A proline stands where a loop turns into a helix, offering its ring to anything that can lie against it. Beside it is a tyrosine, and a second loop nearby adds an isoleucine and an aspartate. This is our site, on a peptidyl-prolyl cis-trans isomerase from Bacteroidales, and our binder is a nanobody.

Here is the target: MYYRKKQKRPNPYKEANEAFLEAKAREEGIVALDNGVLYKVLEKGGGTRTPTPRGIVYVHYTGRLIDGTVFDTTEGEALPALFRVNELIMGWQIALTRMHEGDTWEVYIPAKWAYGATKMDDIPAYSTLVFTMTLVKIER

And here is the starting nanobody: EVQLVESGGGLVQAGGSLRLSCVASGINLSRYINAWYRQPPGNERDWVATIIRSSTYYADSVKGRFTVSRDNAKNTLYLQMNSLEPEDTATYYCWDQKYDIWGQGTLVTVSS

Predicted structure:
């Protein structure tokens, strides 16, 4: 039995998402974390507590693709969304556990800490995700 | 009947310039994502440049020499190539995200 090396096809969408993130990492005000998640502090809250992985949080957010398309948002909702931190995509867990109550961040999540090669309804495979996130409250 | 057609390739001496065009028909070039790739003879197709809305991104090998742009009124994607080098010899392809389609390619040959 022989193995034939499959020739790689270009994946322009994947490469665009990677190029976006690489360029973003060089922008002023961007903090790059070791795992490749990037963020920019838009507004500091007054809180001193950070969520734990088993914690429950209330978050207002808008999620976008790199082309600006919104795939999910709490805009227009009366109440923030309620989440258990350790049930979220890893990129959110990374960001939330470094945020303080009341913070608003813009967070840039590489596909490997989001949905990777998996296509979701409104999120193509290999998407970098851009979130504006406000940690409204940490519930215990 | 969705189609991308590249043009503007040809033979040029090192140090010269060319402008490639990619005219779309059956679609409007969107405000989403478009890209240029190139395939040197005997090699894999390599990324050259990408445009996302108003932002442009370039491979290190072409940065500062190539400029990607888009004219929505003419439904055309452009690649301005300056200071061409023999290593830039390749077939150049354009790509559109909305329909995940490629053009047929246009050959650029840079002689020393």
């Amino acid at each position: 039995m022989y193995y034939r090396k499959k020739q790689k096809r270009p994946n322009p969408y994947k490469e665009a998402n990677e190029a976006f993130l690489e360029a973003k990492a060089r922008e002023e005000g961007i903090v790059a974390l070791d795992n490749g998640v990037l963020y920019k502090v838009l507004e500091k809250g007054g809180g001193t507590r950070t969520p734990t992985p088993r914690g429950i949080v209330y978050v207002h957010y808008t999620g976008r693709l790199i082309d600006g398309t919104v795939f999910d948002t709490t805009e227009g909702e009366a109440l923030p969304a309620l989440f258990r931190v350790n049930e979220l995509i890893m990129g959110w867990q990374i960001a939330l556990t470094r945020m303080h109550e009341g913070d608003t961040w813009e967070v840039y999540i590489p596909a490997k800490w989001a949905y990777g090669a998996t296509k979701m309804d409104d999120i193509p495979a290999y998407s970098t995700l851009v979130f504006t996130m406000t940690l409204v409250k940490i519930e215990r | 009947e969705v189609q991308l057609v590249e043009s503007g390739g040809g033979l040029v001496q090192a140090g010269g310039s060319l402008r490639l065009s990619c005219v779309a028909s059956g679609i409007n070039l969107s405000r989403y994502i478009n890209a240029w790739y190139r395939q040197p003879p005997g090699n894999e197709r390599d990324w050259v440049a990408t445009i996302i809305r108003s932002s442009t991104y370039y491979a290190d090998s072409v940065k500062g020499r190539f400029t990607v742009s888009r004219d929505n009124a003419k439904n055309t994607l452009y690649l301005q190539m300056n200071s061409l080098e023999p290593e830039d010899t390749a077939t150049y392809y354009c790509w559109d995200q909305k329909y995940d389609i490629w053009g047929q390619g246009t050959l650029v040959t840079v002689s020393s």

All the structures and binding effects that follow are model predictions, and none is a laboratory result. Numbering runs sequentially along each chain and follows no antibody scheme.

At the outset, the binder's Tyr37, Trp95 and Trp102 gather around target Pro12, its Tyr57 lies along the helix, and its Ile33 and Ile52 reach target Ile66. Each trial makes a pair of replacements in the reference, meaning the best design so far, so an outcome always belongs to the pair.

Trial 1 makes Arg31Lys and Tyr32His in CDR1, and it is predicted to boost binding. Position 31 keeps its positive charge and has no lasting contact in either form. Tyr32 rested against target Asp67; the smaller histidine lets go, and the binder's Ile33 picks up that contact. This exchange does not clearly explain the gain. Both replacements are carried forward into the new reference.

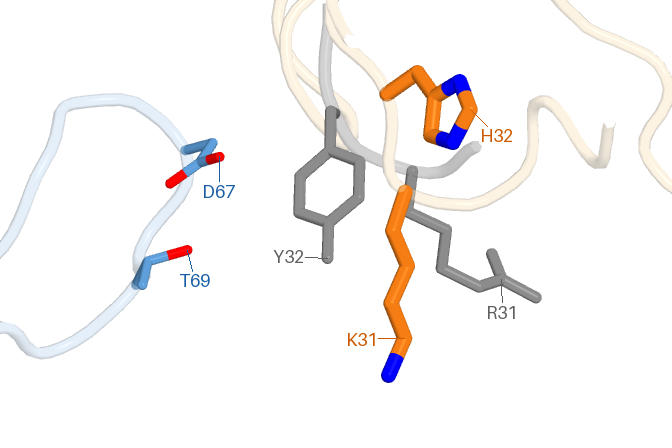
Tyr32His and Arg31Lys with target Asp67 and Thr69, showing old side chains in gray, new ones in orange and target residues in blue. Only one of the repeated predictions is pictured each time, with dashes for its possible hydrogen bonds; the text goes by what most predictions agree on, which may be fewer bonds.

Trial 2 pairs His32Tyr with Ile33Leu, and predicted affinity decreases sharply. The model finds no convincing way to dock the variant. His32 had no regular partner, but Ile33 touched target Tyr13, Ile66 and Asp67. Leucine is just as hydrophobic but branches farther from the backbone, so shape may matter here, although the returning tyrosine could share the blame.

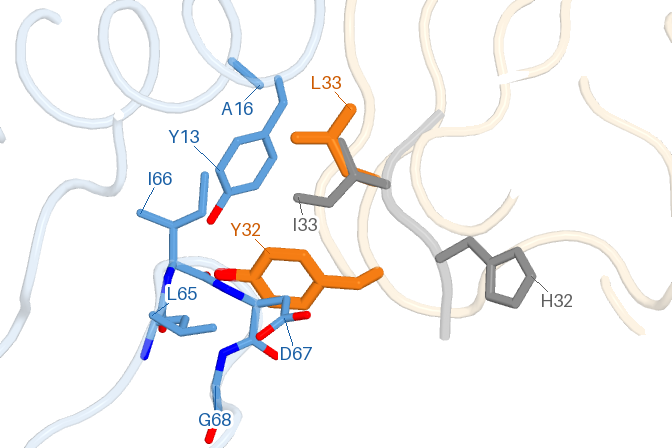
Ile33Leu and His32Tyr laid onto the earlier pose, near target Tyr13, Ile66 and Asp67.

In trial 3, Ile33Ser and Tyr57Val bring a large predicted loss. Serine removes most of the nonpolar side chain facing target Tyr13 and Ile66. In CDR2, valine is a short substitute for a ring that spanned target Ala19, Phe20 and Ala23. No reliable complex emerges, plausibly because both hydrophobic patches shrink together.

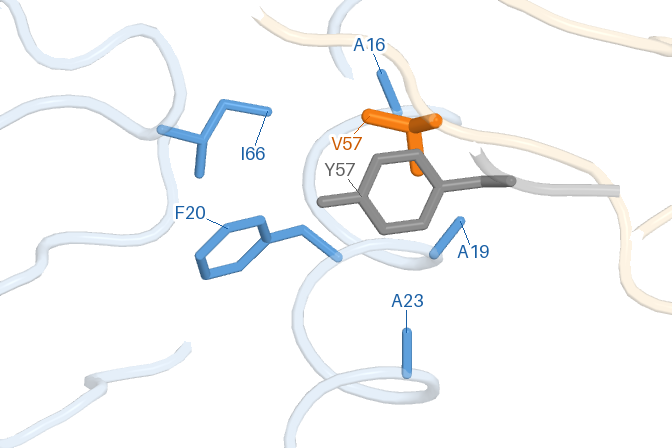
Tyr57Val with target Ala16, Ala19, Phe20, Ala23 and Ile66.

Trial 4 brings Gln97Asp and Lys98Asn to CDR3, and the variant outperforms the reference in silico. Gln97 leaned on target Tyr13. Asp97 instead forms a salt bridge and a backbone hydrogen bond with target Arg9, and sits against Pro12. Position 98 has no persistent contact before or after, though losing a lysine may make the loop more welcoming to an arginine.

The pose also shifts. The binder's Ala35 meets target Pro12 and its Trp47 reaches Glu15 and Ala16, while its Ile33 leaves Ile66 and Asp67 and its Tyr37 leaves Pro12. Charge pairing is a likely source of the gain, amid a wider rearrangement. Both replacements stay, and this becomes the reference.

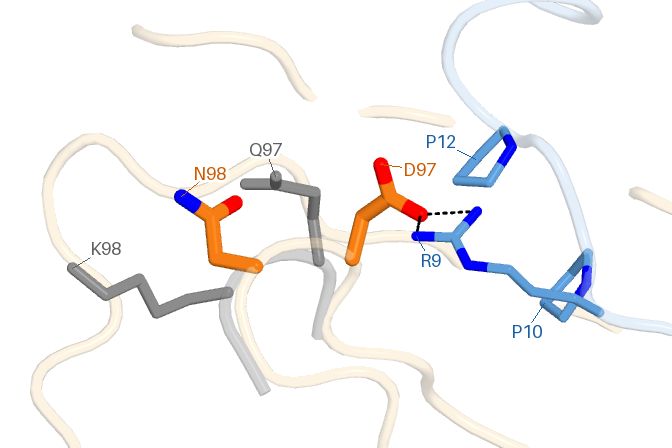
Gln97Asp and Lys98Asn with target Arg9, Pro10 and Pro12, the old binder laid onto the new pose.

With Asp97Leu and Asp100Gln, trial 5 is predicted to diminish binding greatly. In the reference, both of these CDR3 aspartates form salt bridges with target Arg9. Leu97 keeps only the contact with Pro12, Gln100 finds no stable partner, and the binder's Trp95 loses Arg9 too. Nonpolar contact with the proline seems a poor substitute for holding the arginine.

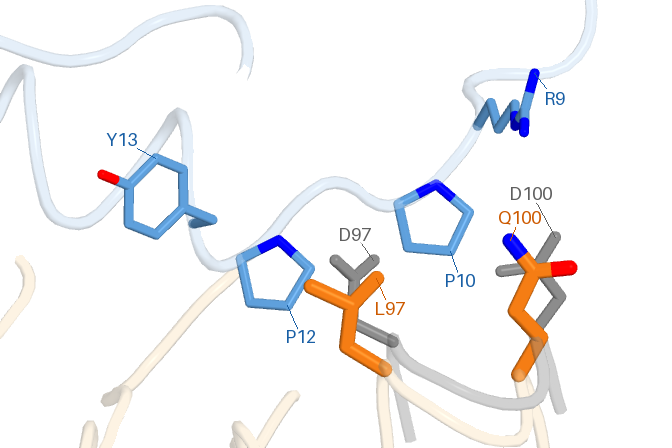
Asp97Leu and Asp100Gln with target Arg9, Pro10, Pro12 and Tyr13.

Trial 6 combines Ala35Lys with Asp97Ser, and it underperforms badly in silico. Ala35, in CDR1, sat directly against target Pro12, where a long, charged lysine would probably be crowded. Serine, meanwhile, cannot supply the charge that paired with target Arg9. The placement is too uncertain to tell us which matters more.

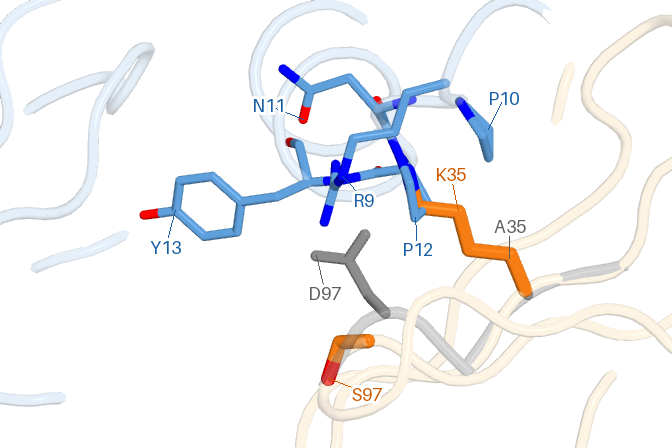
Asp97Ser and Ala35Lys laid onto the earlier pose, with target Arg9 through Tyr13.

Ile52Lys and Asp97Thr make up trial 7, and the result is a steep predicted loss. Ile52, in CDR2, lay against target Tyr13 and Asp67. Lysine might in principle pair with that aspartate, but no credible pose appears. It gives up a compact hydrophobic side chain just as threonine removes a negative charge facing target Arg9.

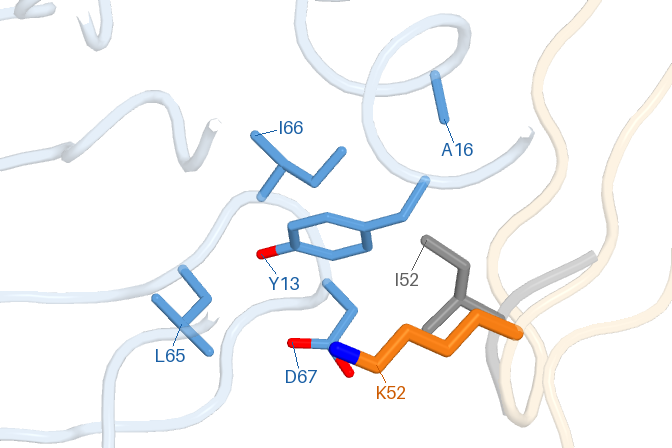
Ile52Lys laid onto the earlier pose, near target Tyr13, Ile66 and Asp67.

For trial 8, Ile33Thr and Thr50Ala, predicted affinity decreases substantially. Ile33 rested on target Tyr13, whereas threonine only grazes Pro12. Thr50, in CDR2, touched target Pro12 and Ala16 and hydrogen-bonded to the proline's backbone; alanine, lacking a hydroxyl, merely touches the proline.

The effects spread, with the binder's Ile52 and Arg53 both losing target Asp67 and its Trp47 trading Ala19 for Pro12. Its Ser55 and Tyr57 make new contacts with Asp67, but these apparently fail to compensate.

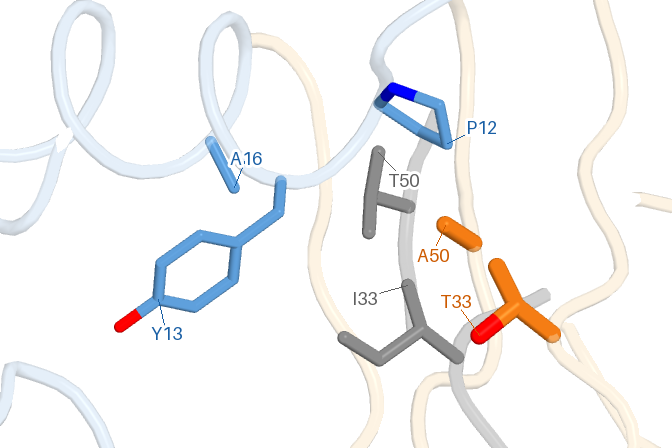
Thr50Ala and Ile33Thr with target Pro12, Tyr13 and Ala16.

Trial 9, Ile33Phe with Tyr58Val, is predicted to diminish binding severely. The binder's Tyr58, in CDR2, only brushed target Ala19, while its Ile33 faced Tyr13. An aromatic partner for tyrosine sounds attractive, yet the variant cannot be placed with confidence. Since smaller and similarly sized residues at 33 also appear in losing pairs, isoleucine's particular shape may be what fits.

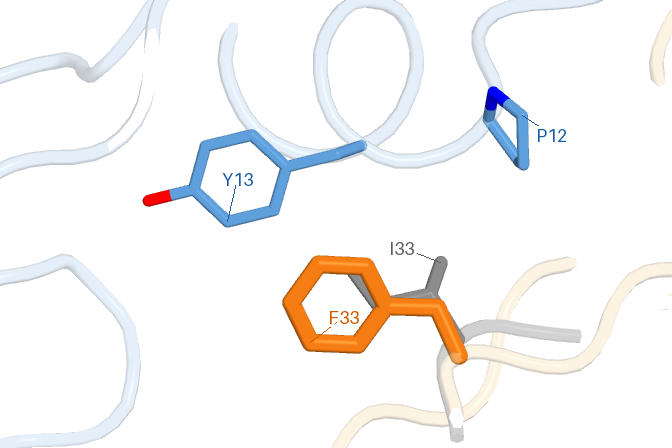
Ile33Phe with target Pro12 and Tyr13.

In trial 10, Arg53His and Tyr57His in CDR2 fall far short of the reference in silico. Arg53 formed a salt bridge with target Asp67. Tyr57, in the reference pose, covered target Ala16, Phe20 and Ile66 and hydrogen-bonded to the Ile66 backbone. Histidine is shorter than either and mostly uncharged, so it probably fills neither role, and no dependable pose is found.

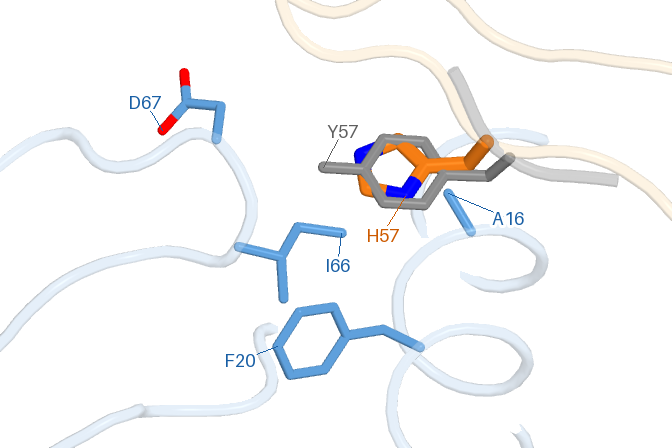
Tyr57His with target Ala16, Phe20, Ile66 and Asp67.

Trial 11 makes Ser54Glu and Asp97Gln, and we see a large predicted loss. Position 54, in CDR2, stays out of regular contact either way. The restored glutamine touches target Pro12 and hydrogen-bonds to Asn11 and the Tyr13 backbone, but both it and the binder's Trp95 let go of Arg9. Neutral hydrogen bonds seem not to replace the charge pair, though the added glutamate may carry its own cost.

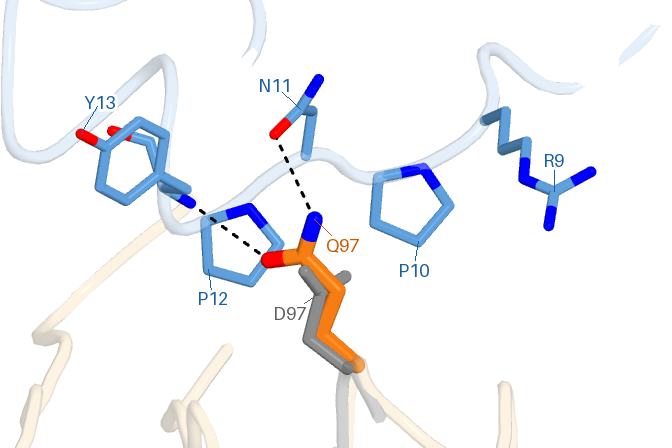
Asp97Gln with target Arg9, Pro10, Asn11, Pro12 and Tyr13.

Asp97Ser and Asp100Tyr come together in trial 12, where predicted affinity decreases steeply. Both salt bridges to target Arg9 disappear. Ser97 has no lasting contact, and Tyr100 settles against target Tyr13. The pose moves, restoring some earlier contacts of the binder's Ile33 and Tyr37 while undoing those its Ala35 and Trp47 gained in trial 4. That suggests the aspartates help set the whole nanobody's orientation.

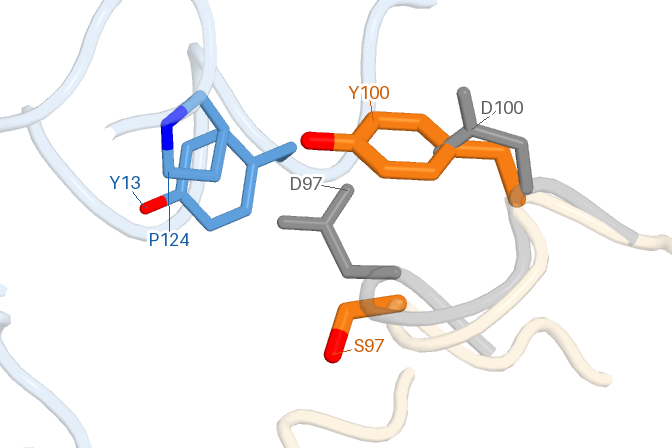
Asp97Ser and Asp100Tyr with target Tyr13 and Pro124, the old binder laid onto the new pose.

Trial 13 joins Thr50Ala to Asp97Thr, and it underperforms by a wide margin in silico. Alanine cannot make the hydrogen bond to the backbone of target Pro12, and threonine cannot make the salt bridge to Arg9. Removing polar anchors so close together may be why the model settles on no trustworthy arrangement.

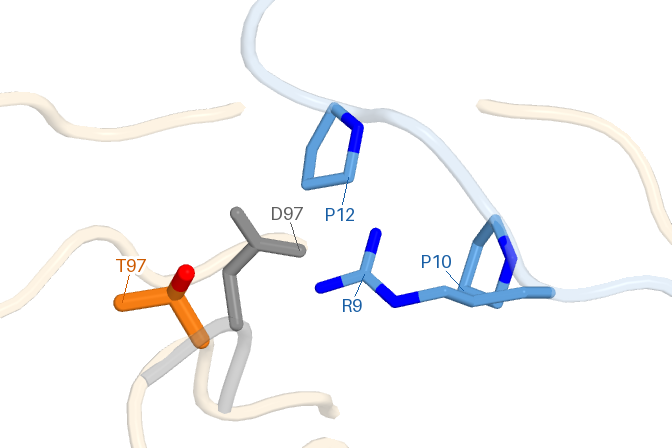
Asp97Thr laid onto the earlier pose, with target Arg9, Pro10 and Pro12.

In trial 14, Thr50Val and Tyr58Ser are predicted to diminish binding markedly, and the docking becomes uncertain. Valine has nearly threonine's shape, with a methyl in place of the hydroxyl. Like the alanine results, this points toward the hydrogen bond to target Pro12. But Tyr58, despite its faint contact with target Ala19, may support the nanobody's own structure, so we cannot separate the effects.

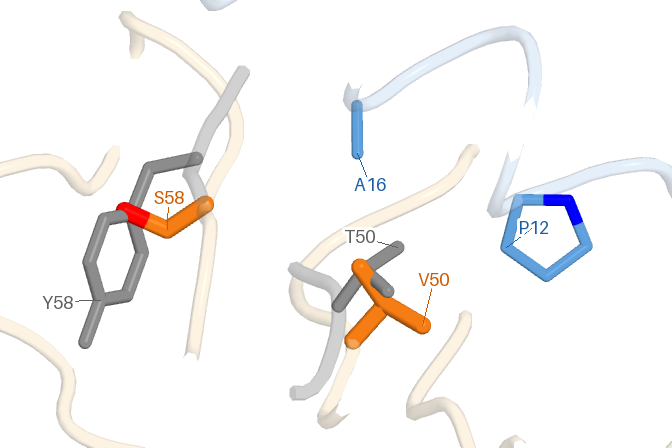
Thr50Val and Tyr58Ser with target Pro12 and Ala16.

Trial 15 pairs Ile52Phe with Asp100Gln, for a heavy predicted loss. Phenylalanine keeps isoleucine's contacts with target Tyr13 and Asp67. Gln100, however, only skims target Arg9, and the binder's Trp95 and Asp97 lose their hold on it as well. Notice that Asp97 itself is unchanged: it may need Asp100 to keep the flexible arginine in place.

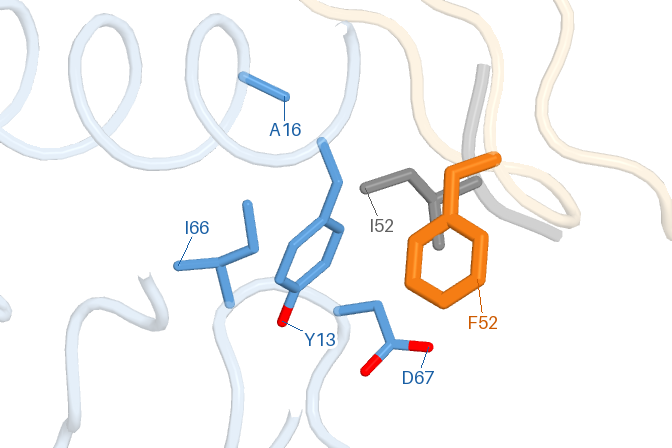
Ile52Phe with target Tyr13, Ala16, Ile66 and Asp67.

With His32Tyr and Asp97His in trial 16, predicted affinity decreases, though more moderately. Tyr32 lightly touches target Tyr13 and Pro124, where histidine had no steady partner. His97 keeps none of the aspartate's contacts, and the binder's Trp95 again loses target Arg9. The missing negative charge is a plausible cause; the contacts do not explain why this loss is milder.

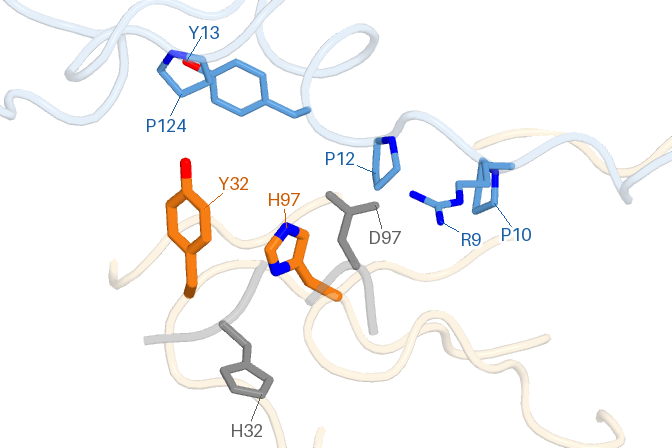
Asp97His and His32Tyr with target Arg9, Pro10, Pro12, Tyr13 and Pro124.

The best design overall is therefore the one from trial 4, carrying Arg31Lys, Tyr32His, Gln97Asp and Lys98Asn. It far outperforms the start in silico, and its interface is modelled with confidence.

Its sequence is: EVQLVESGGGLVQAGGSLRLSCVASGINLSKHINAWYRQPPGNERDWVATIIRSSTYYADSVKGRFTVSRDNAKNTLYLQMNSLEPEDTATYYCWDDNYDIWGQGTLVTVSS

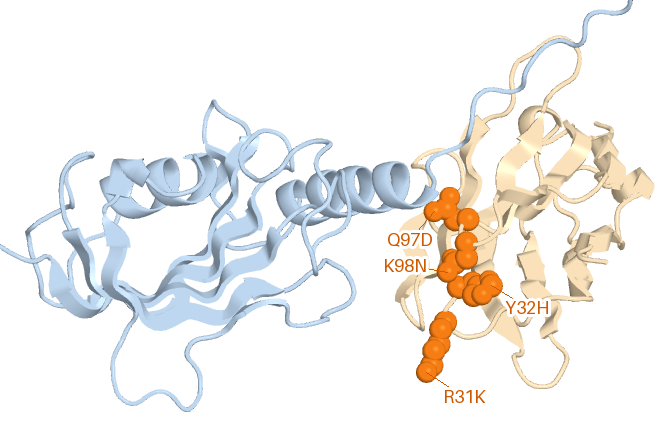
The whole final complex, with the target in pale blue, the binder in pale orange and the side chains that differ from the start as orange spheres.

So what does this target want? Remembering that every replacement came with a partner, the predictions favor aspartates at binder positions 97 and 100 around target Arg9, with Trp95 alongside. Near target Pro10 and Pro12, they favor a close fit: the binder's aromatic Tyr37, Trp95 and Trp102, a small Ala35, and Thr50 with its hydroxyl directed at the proline backbone.

Farther along, the favored binder has isoleucines at 33 and 52 against target Tyr13, the broad rings of Trp47 and Tyr57 on the helix, and a positive Arg53 opposite target Asp67. The predictions argue against neutralizing either CDR3 aspartate, putting a long charged side chain against Pro12, reshaping Ile33, shrinking Tyr57 or removing the hydroxyl of Thr50.